# Notebook: a minibinder against a bacterial RNA polymerase

The target was RNA polymerase from Bacilli, the enzyme that copies DNA into RNA; the chain shown may be only one domain of it.

Target sequence: MKIAFKELRKTPFEVKASVKNLKKTYKIQLKLANLQEMFSEDVSDKVDQEVEKTEEEQLKEEIAKNQRNITKTEKAMEGLDSVTEYVVDMLKLKESEADKLEELSQEEVMAIAQRLNMRLMGMTEAEIEETLAESDDDEGLE

The site posed a mixed chemical problem. Its helices offered nonpolar side chains (Val19, Leu22, Leu30, Leu32, Ala33) and an aromatic one (Tyr26), but interspersed with them were Lys23, Lys27, Gln29, Gln36 and Glu37. Nearby, the loop at Gly122 and Met123 exposed backbone, and Glu127 and Glu130 added negative charge. A binder had to cover the greasy patches without stranding the polar groups.

The first reference was a 71-residue minibinder. Its Leu24, Leu25 and Phe27 lay on a strand against the target's helices, its helix 1 ran along Tyr26 and Leu30, and several arginines faced the target's acids.

Starting binder sequence: RRFRVDRRGRVYFVVYRRGGRRPLLAFRVSSSPGLDLDERLSFLAEVYEESPDYELREVSREEFLRAARAL

The structures and binding outcomes given here are all computed predictions; none was measured.

## 1. R17V and F64L

Under the R17V and F64L variant, interaction with the target was predicted to be essentially unaffected, and the reference stayed as it was. Binder Arg17, on strand 1, had formed a salt bridge with target Glu37; Val17 kept only nonpolar contact with it. On helix 2, Leu64 touched target Thr131 more lightly than Phe64 had. Binder Arg40 gained contact with Tyr26, which may have offset the lost charge pairing, though the contacts don't settle it.

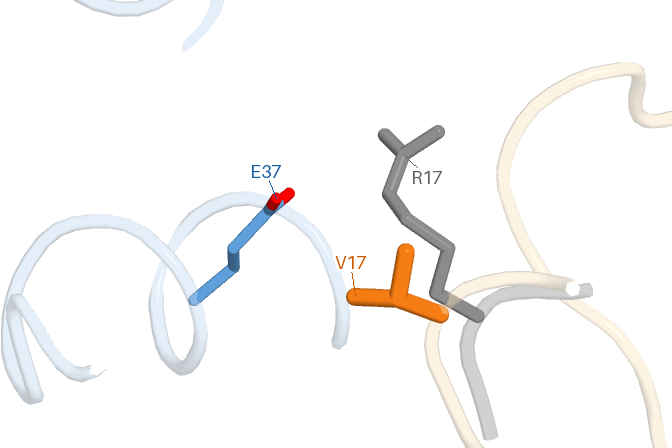
Close-up of R17V, with the old side chain gray, the new one orange and the target's Glu37 blue. The close-ups each come from a single predicted structure, whose polar contacts are dashed; the text goes by what most predictions agree on, which may be fewer bonds.

## 2. G34A

The G34A variant binds the target about equally, by prediction, so the reference was kept. Gly34 sits in the loop before helix 1 and had no steady target contact. Ala34 just grazed target Ala17, while binder Leu44 lost its contact with Tyr26. A single methyl group adds little surface, which probably explains the small effect.

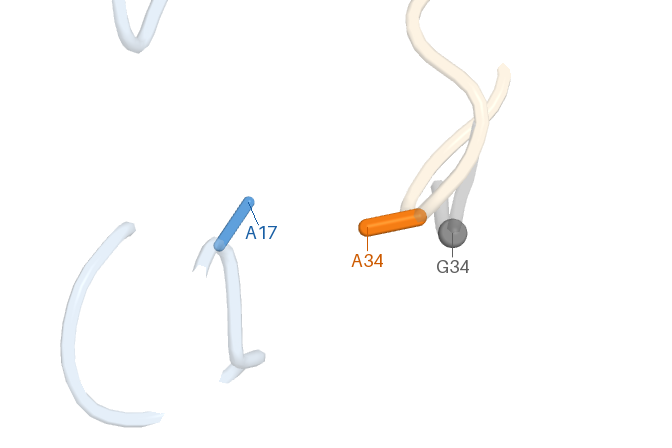
Close-up of G34A, with the target's Ala17 drawn.

## 3. L24Q and L44V

Binding was evaluated for L24Q with L44V, which was predicted to hurt binding badly; the reference was unchanged. In the reference, Leu24 on strand 2 covered target Ala33, Gln36 and Glu37, and Leu44 on helix 1 lay against Tyr26. The variant could not be placed reliably on the target, so there are no new contacts to read. Glutamine's polar amide is a poor substitute for leucine on a partly nonpolar surface, but the shortened side chain at 44 may share the blame.

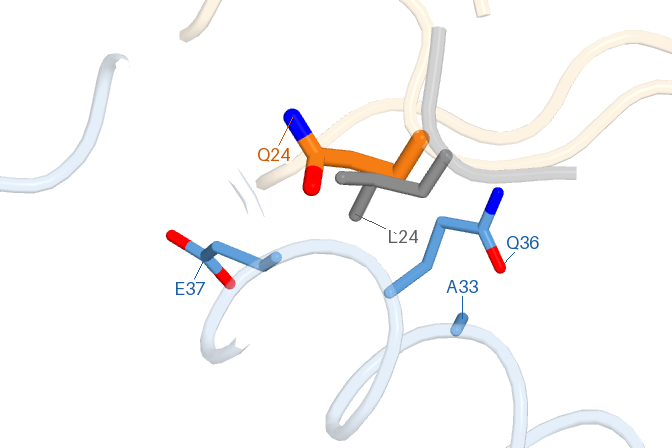
Close-up of L24Q, with the target's Ala33, Gln36 and Glu37 drawn.

## 4. F27Y, Y48R, R61K and L71M

Under the F27Y, Y48R, R61K and L71M variant, interaction with the target was predicted to be strongly disfavoured, and the reference stood. Phe27 had lain against target Gln29 and Met121. Tyr48, on helix 1, had hydrogen-bonded to Gln29 and covered Leu30. Arg61 had paired with Asp138, and Leu71 had touched Gln36. Again no dependable placement emerged. Y48R was the most drastic change, trading an aromatic ring for a charge, but the swaps were never separated here.

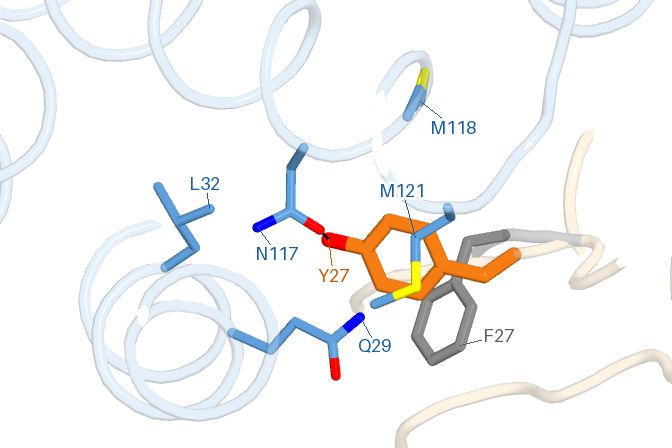
Close-up of F27Y, with the target's Gln29, Leu32, Asn117, Met118 and Met121 drawn.

## 5. R28S

The R28S variant binds the target better, by prediction, and it became the new reference. Arg28, on strand 2, had seemed well employed: its side chain hydrogen-bonded to the backbone of target Gly122, lay against Met123 and formed a salt bridge with Glu127. Ser28 only brushed Met121 and Met123. Binder Arg10, however, moved into closer contact with Glu127, and Arg22 met target Ser40. One inference is that Arg10 already served Glu127's charge, leaving the second arginine dispensable.

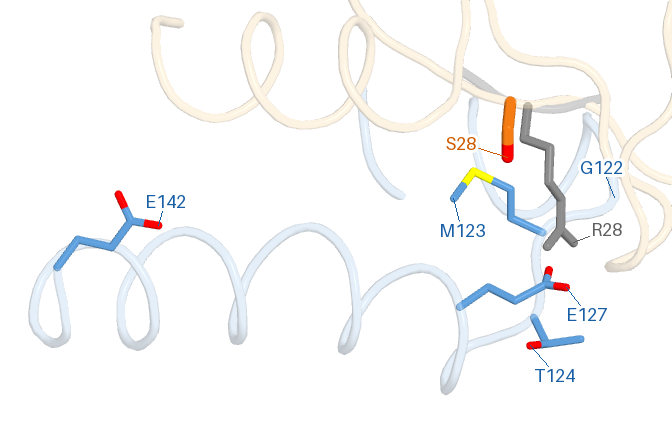
Close-up of R28S, with the target's Gly122, Met123, Thr124, Glu127 and Glu142 drawn.

## 6. V15A and R40S

Binding was evaluated for V15A with R40S, which was predicted to help binding; both swaps were carried forward. Val15, on strand 1, had only skimmed target Ala33, and Ala15 lost even that. At the start of helix 1, the Arg40 side chain had hydrogen-bonded to the backbone of Met121. Ser40 instead hydrogen-bonded to target Tyr26 and lay against it. A small polar side chain plausibly suits the tyrosine's hydroxyl, though the pair was tested together.

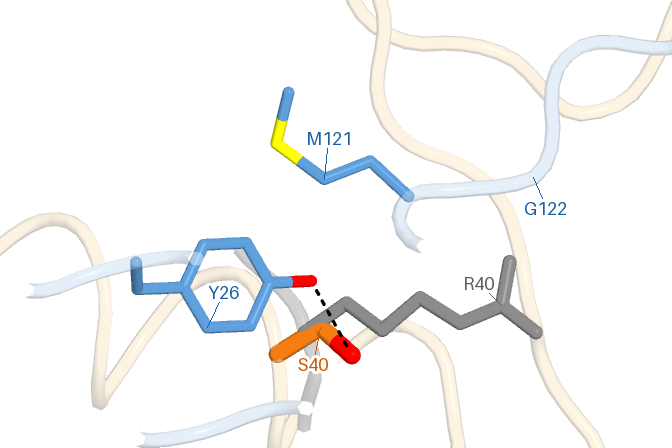
Close-up of R40S, with the target's Tyr26, Met121 and Gly122 drawn.

## 7. G34A, on the new reference

Under the G34A variant, interaction with the target was predicted to be favoured, and Ala34 entered the reference. This was the swap of trial 2 on a changed background. Gly34 had by now formed a backbone-to-backbone hydrogen bond with target Ala17. Ala34 gave that up but lay against Ser18 and Val19, while binder Leu65 gained contact with Glu130 and Ala68 with Thr131. The added methyl probably found a better-fitting surface here than it had before.

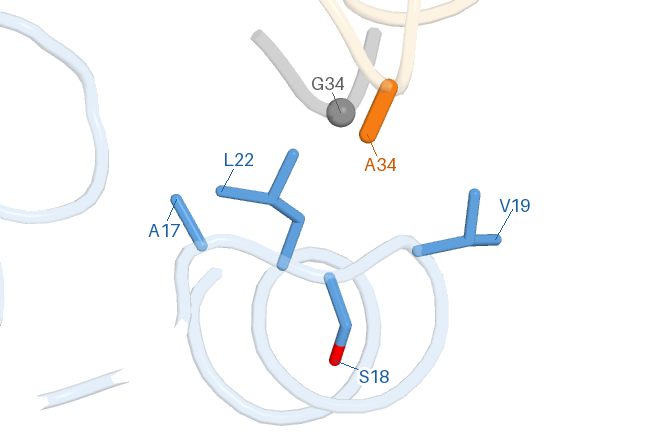
Close-up of G34A on the later reference, with the target's Ala17, Ser18, Val19 and Leu22 drawn.

## 8. S30A, L35M, F43L and L71I

The S30A, L35M, F43L and L71I variant binds the target better, by prediction, and it became the reference. Ala30 formed a backbone-to-backbone hydrogen bond with target Met121, where Ser30 had made only light contact. Met35 covered Val19 and Leu22 just as Leu35 had. Leu43 kept Lys23 and Tyr26 but let go of Lys27, and Ile71 stayed against Gln36. The swaps largely preserved nonpolar character, which fits the result, but none can be credited alone.

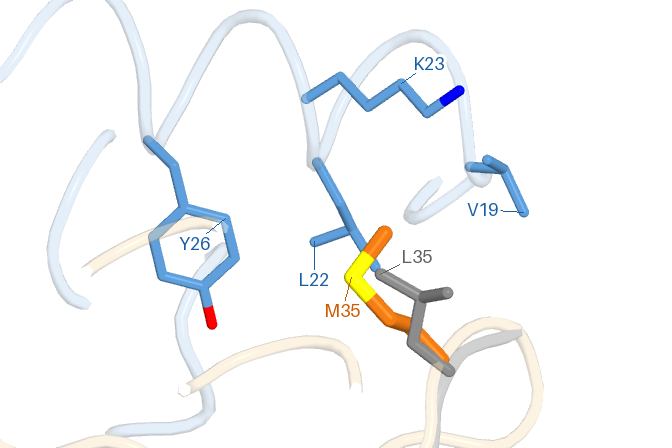
Close-up of L35M, with the target's Val19, Leu22, Lys23 and Tyr26 drawn.

## 9. L24N

Binding was evaluated for L24N, which was predicted to hurt binding severely; the reference was retained. Leu24 had covered target Gln36 and Glu37. Asn24 abandoned both, turning to Ala33, where its side chain hydrogen-bonded to the backbone. Binder Tyr54 also lost contact with Leu30 and Glu37. The new hydrogen bond apparently did not repay the loss of leucine's nonpolar surface.

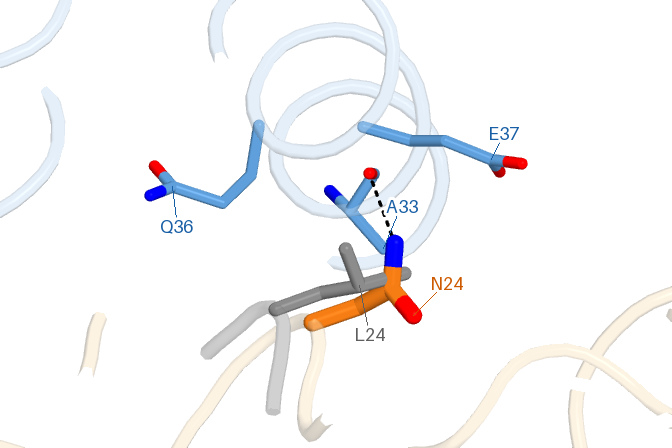
Close-up of L24N, with the target's Ala33, Gln36 and Glu37 drawn.

## 10. R22G and F27I

Under the R22G and F27I variant, interaction with the target was predicted to be strongly disfavoured, so the reference held. Gly22 lost Arg22's contact with target Ser40. Ile27 still met Gln29 but no longer reached Met121, which Phe27 had covered. Isoleucine is smaller than phenylalanine and has no ring, a likely part of the cost, though the loss at position 22 came with it.

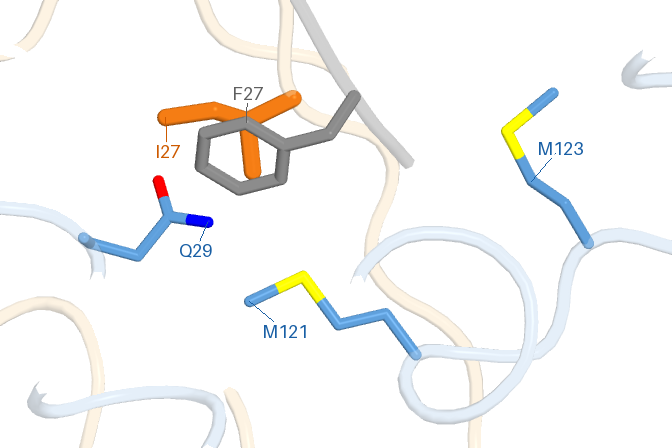
Close-up of F27I, with the target's Gln29, Met121 and Met123 drawn.

## 11. R2N

The R2N variant binds the target about equally, by prediction, and the reference did not change. Arg2 lies in the binder's leading loop and had no steady contact with the target; nor did Asn2. Removing a positive charge this far from the interface probably matters little.

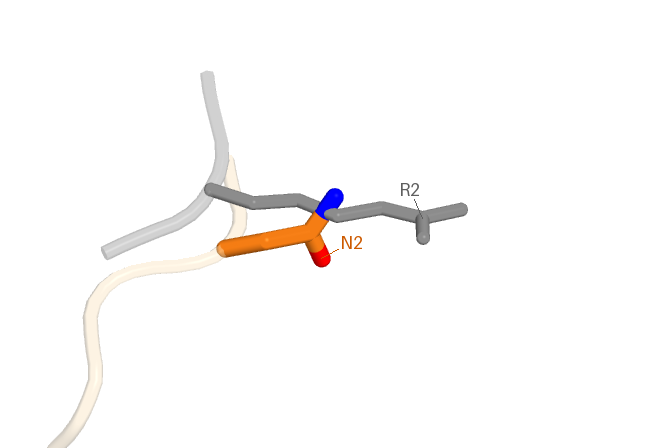
Close-up of R2N, with no target residue close enough to be drawn.

## 12. A15V

Binding was evaluated for A15V, which was predicted neither to help nor to hurt binding; Ala15 stayed in the reference. This reversed one half of trial 6. Val15 lightly touched target Gln29 and Ala33, while binder Tyr54 lost contact with Leu30 and Glu37. The modest change in size seems to count for little, which hints that R40S supplied most of the earlier gain, although the background had since changed.

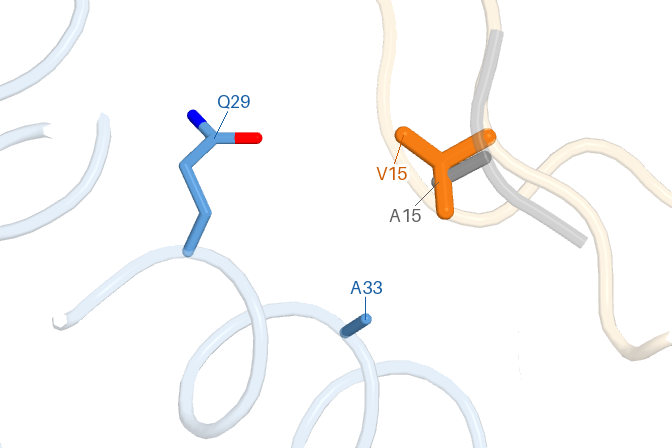
Close-up of A15V, with the target's Gln29 and Ala33 drawn.

## 13. Y48K and Y54M

Under the Y48K and Y54M variant, interaction with the target was predicted to be strongly disfavoured, leaving the reference in place. Tyr48 had hydrogen-bonded to target Gln29 and covered Leu30; Lys48 retained only a faint touch on Leu30. Tyr54, on strand 3, had hydrogen-bonded to Asn34 and Glu37 while also covering Leu30 and Ala33. Met54 kept Ala33 and Asn34 but could not replace the hydroxyl's hydrogen bonds. New polar contacts from binder Arg8 and Arg17 evidently did not compensate.

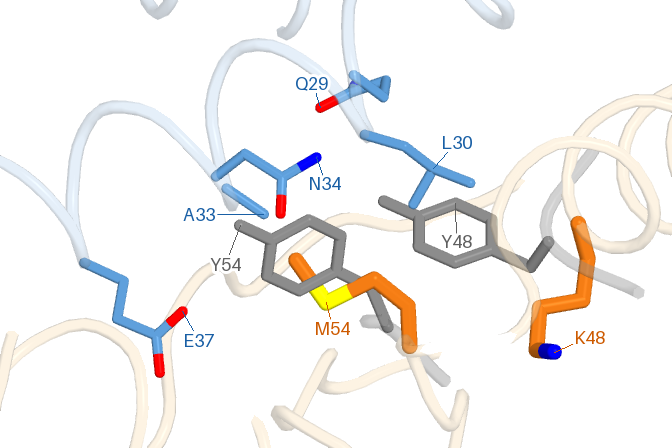
Close-up of Y54M and Y48K, with the target's Gln29, Leu30, Ala33, Asn34 and Glu37 drawn.

## 14. S31A

The S31A variant binds the target about equally, by prediction, and the reference remained. Neither Ser31 nor Ala31, in the loop after strand 2, had a steady target contact. Elsewhere, binder Arg22 gained a hydrogen bond to target Ser40, while binder Ser40 lost its hydrogen bond to Tyr26. With no direct role at the interface, position 31 probably tolerates either small residue.

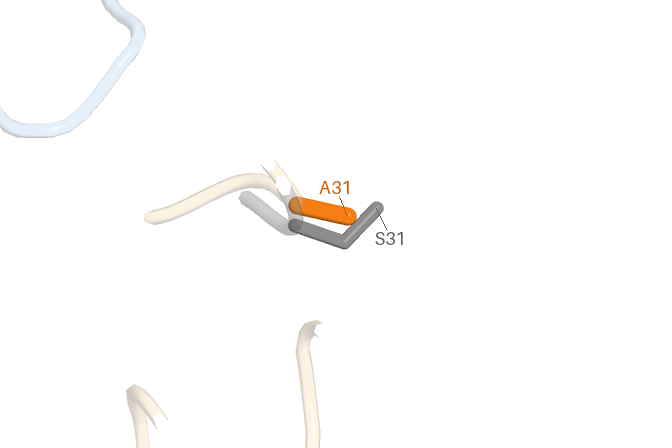
Close-up of S31A, with no target residue close enough to be drawn.

## 15. L25W and S40I

Binding was evaluated for L25W with S40I, which was predicted to hurt binding severely; neither swap was kept. Leu25, on strand 2, had sat among target Gln29, Leu32 and Ala33. Trp25 hydrogen-bonded to Gln29 and reached Gln114 as well. Ile40 still lay against Tyr26 but lost Ser40's hydrogen bond to it. Tryptophan's bulk may be too much for this spot, and isoleucine cannot replace serine's hydroxyl; the trial doesn't divide the cost.

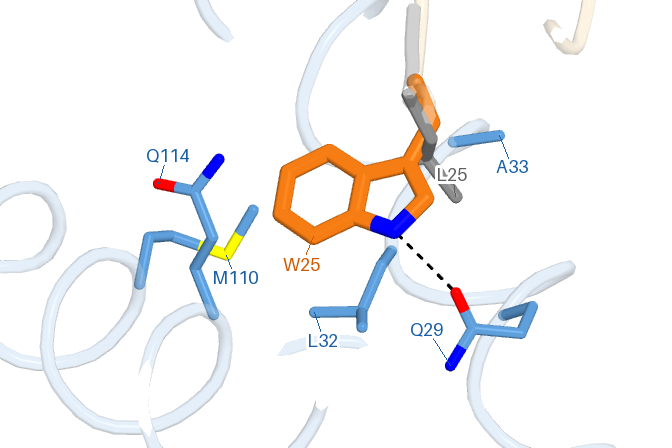
Close-up of L25W, with the target's Gln29, Leu32, Ala33, Met110 and Gln114 drawn.

## 16. R10K, R17K, L25Y and L43I

Under the R10K, R17K, L25Y and L43I variant, interaction with the target was predicted to be strongly disfavoured, and the reference was kept. Lys10 and Lys17 preserved the salt bridges to target Glu127 and Glu37, and Ile43 kept Lys23 and Tyr26. Tyr25 even added contacts with Gln114 and Met118 and a hydrogen bond to Asn117. Yet binder Tyr48 lost its hydrogen bond to Gln29, and Ala30 its backbone bond to Met121. The larger ring at 25 is a plausible culprit, not an isolated one.

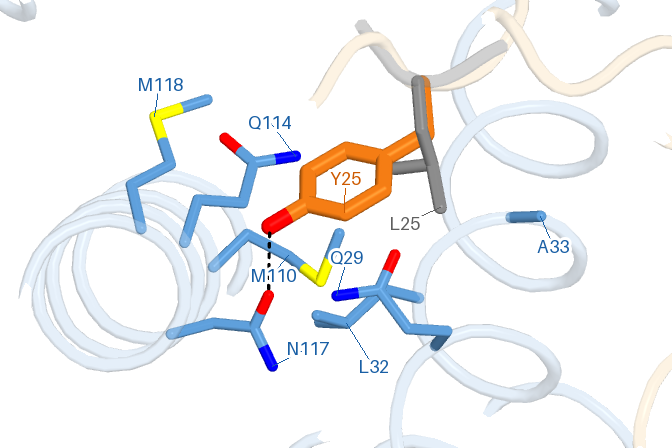
Close-up of L25Y, with the target's Gln29, Leu32, Ala33, Met110, Gln114, Asn117 and Met118 drawn.

## 17. E46D and F64M

The E46D and F64M variant binds the target better, by prediction, and both swaps were carried forward. Residue 46, on helix 1, had no steady target contact as either acid. Met64, on helix 2, lay against target Thr131 just as Phe64 had. Some contacts elsewhere disappeared, including that of binder Leu25 with Gln29. The contacts therefore do not explain the gain.

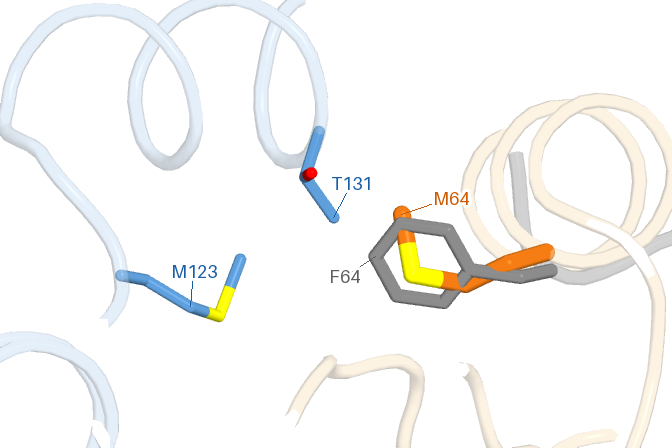
Close-up of F64M, with the target's Met123 and Thr131 drawn.

## The final design

The variant from trial 17 was the best overall, with predicted binding far better than that of the starting design.

Final binder sequence: RRFRVDRRGRVYFVAYRRGGRRPLLAFSVASSPAMDLDESLSLLADVYEESPDYELREVSREEMLRAARAI

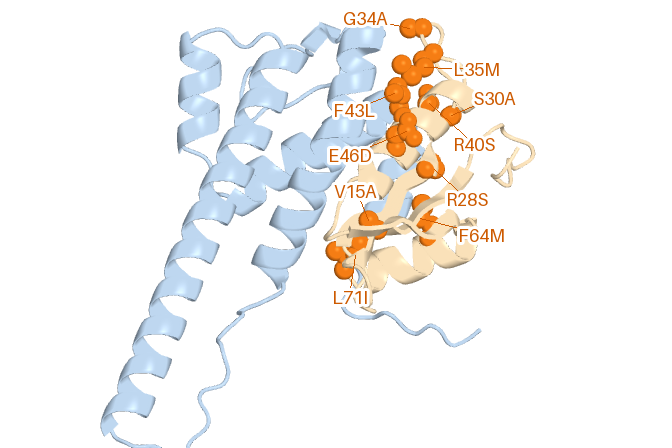
The whole final complex, with the target pale blue, the binder pale orange and the side chains that differ from the start shown as orange spheres.

## What this target wants from a binder

The predictions favor a nonpolar strand 2. Position 24 should stay leucine: asparagine alone was very costly, and glutamine failed in company. Leucine at 25 and phenylalanine at 27 also look best, since every trial that replaced either one fared far worse, though always alongside other swaps.

Tyrosines at 48 and 54 appear valuable for combining ring surface with hydrogen bonds to target Gln29, Asn34 and Glu37. Charged replacements at 48 came only in failing combinations. Near target Tyr26, a small polar serine at 40 is favored over arginine or isoleucine, with the caveat that neither comparison was isolated. Alanine at 34 helped only once the surrounding design had changed.

Charge needs restraint. Arginine at 10 can serve Glu127, and replacing the arginine at 28 with serine helped on its own. The salt bridge from 17 to Glu37 may be expendable, as valine there, paired with F64L, cost nothing. Position 64 accepts nonpolar side chains, with methionine in the best design. Positions 2, 15 and 31 offer little leverage.

Above all, the predictions advise against polar swaps at Leu24 and suggest caution with large rings at 25, even when they bring extra contacts.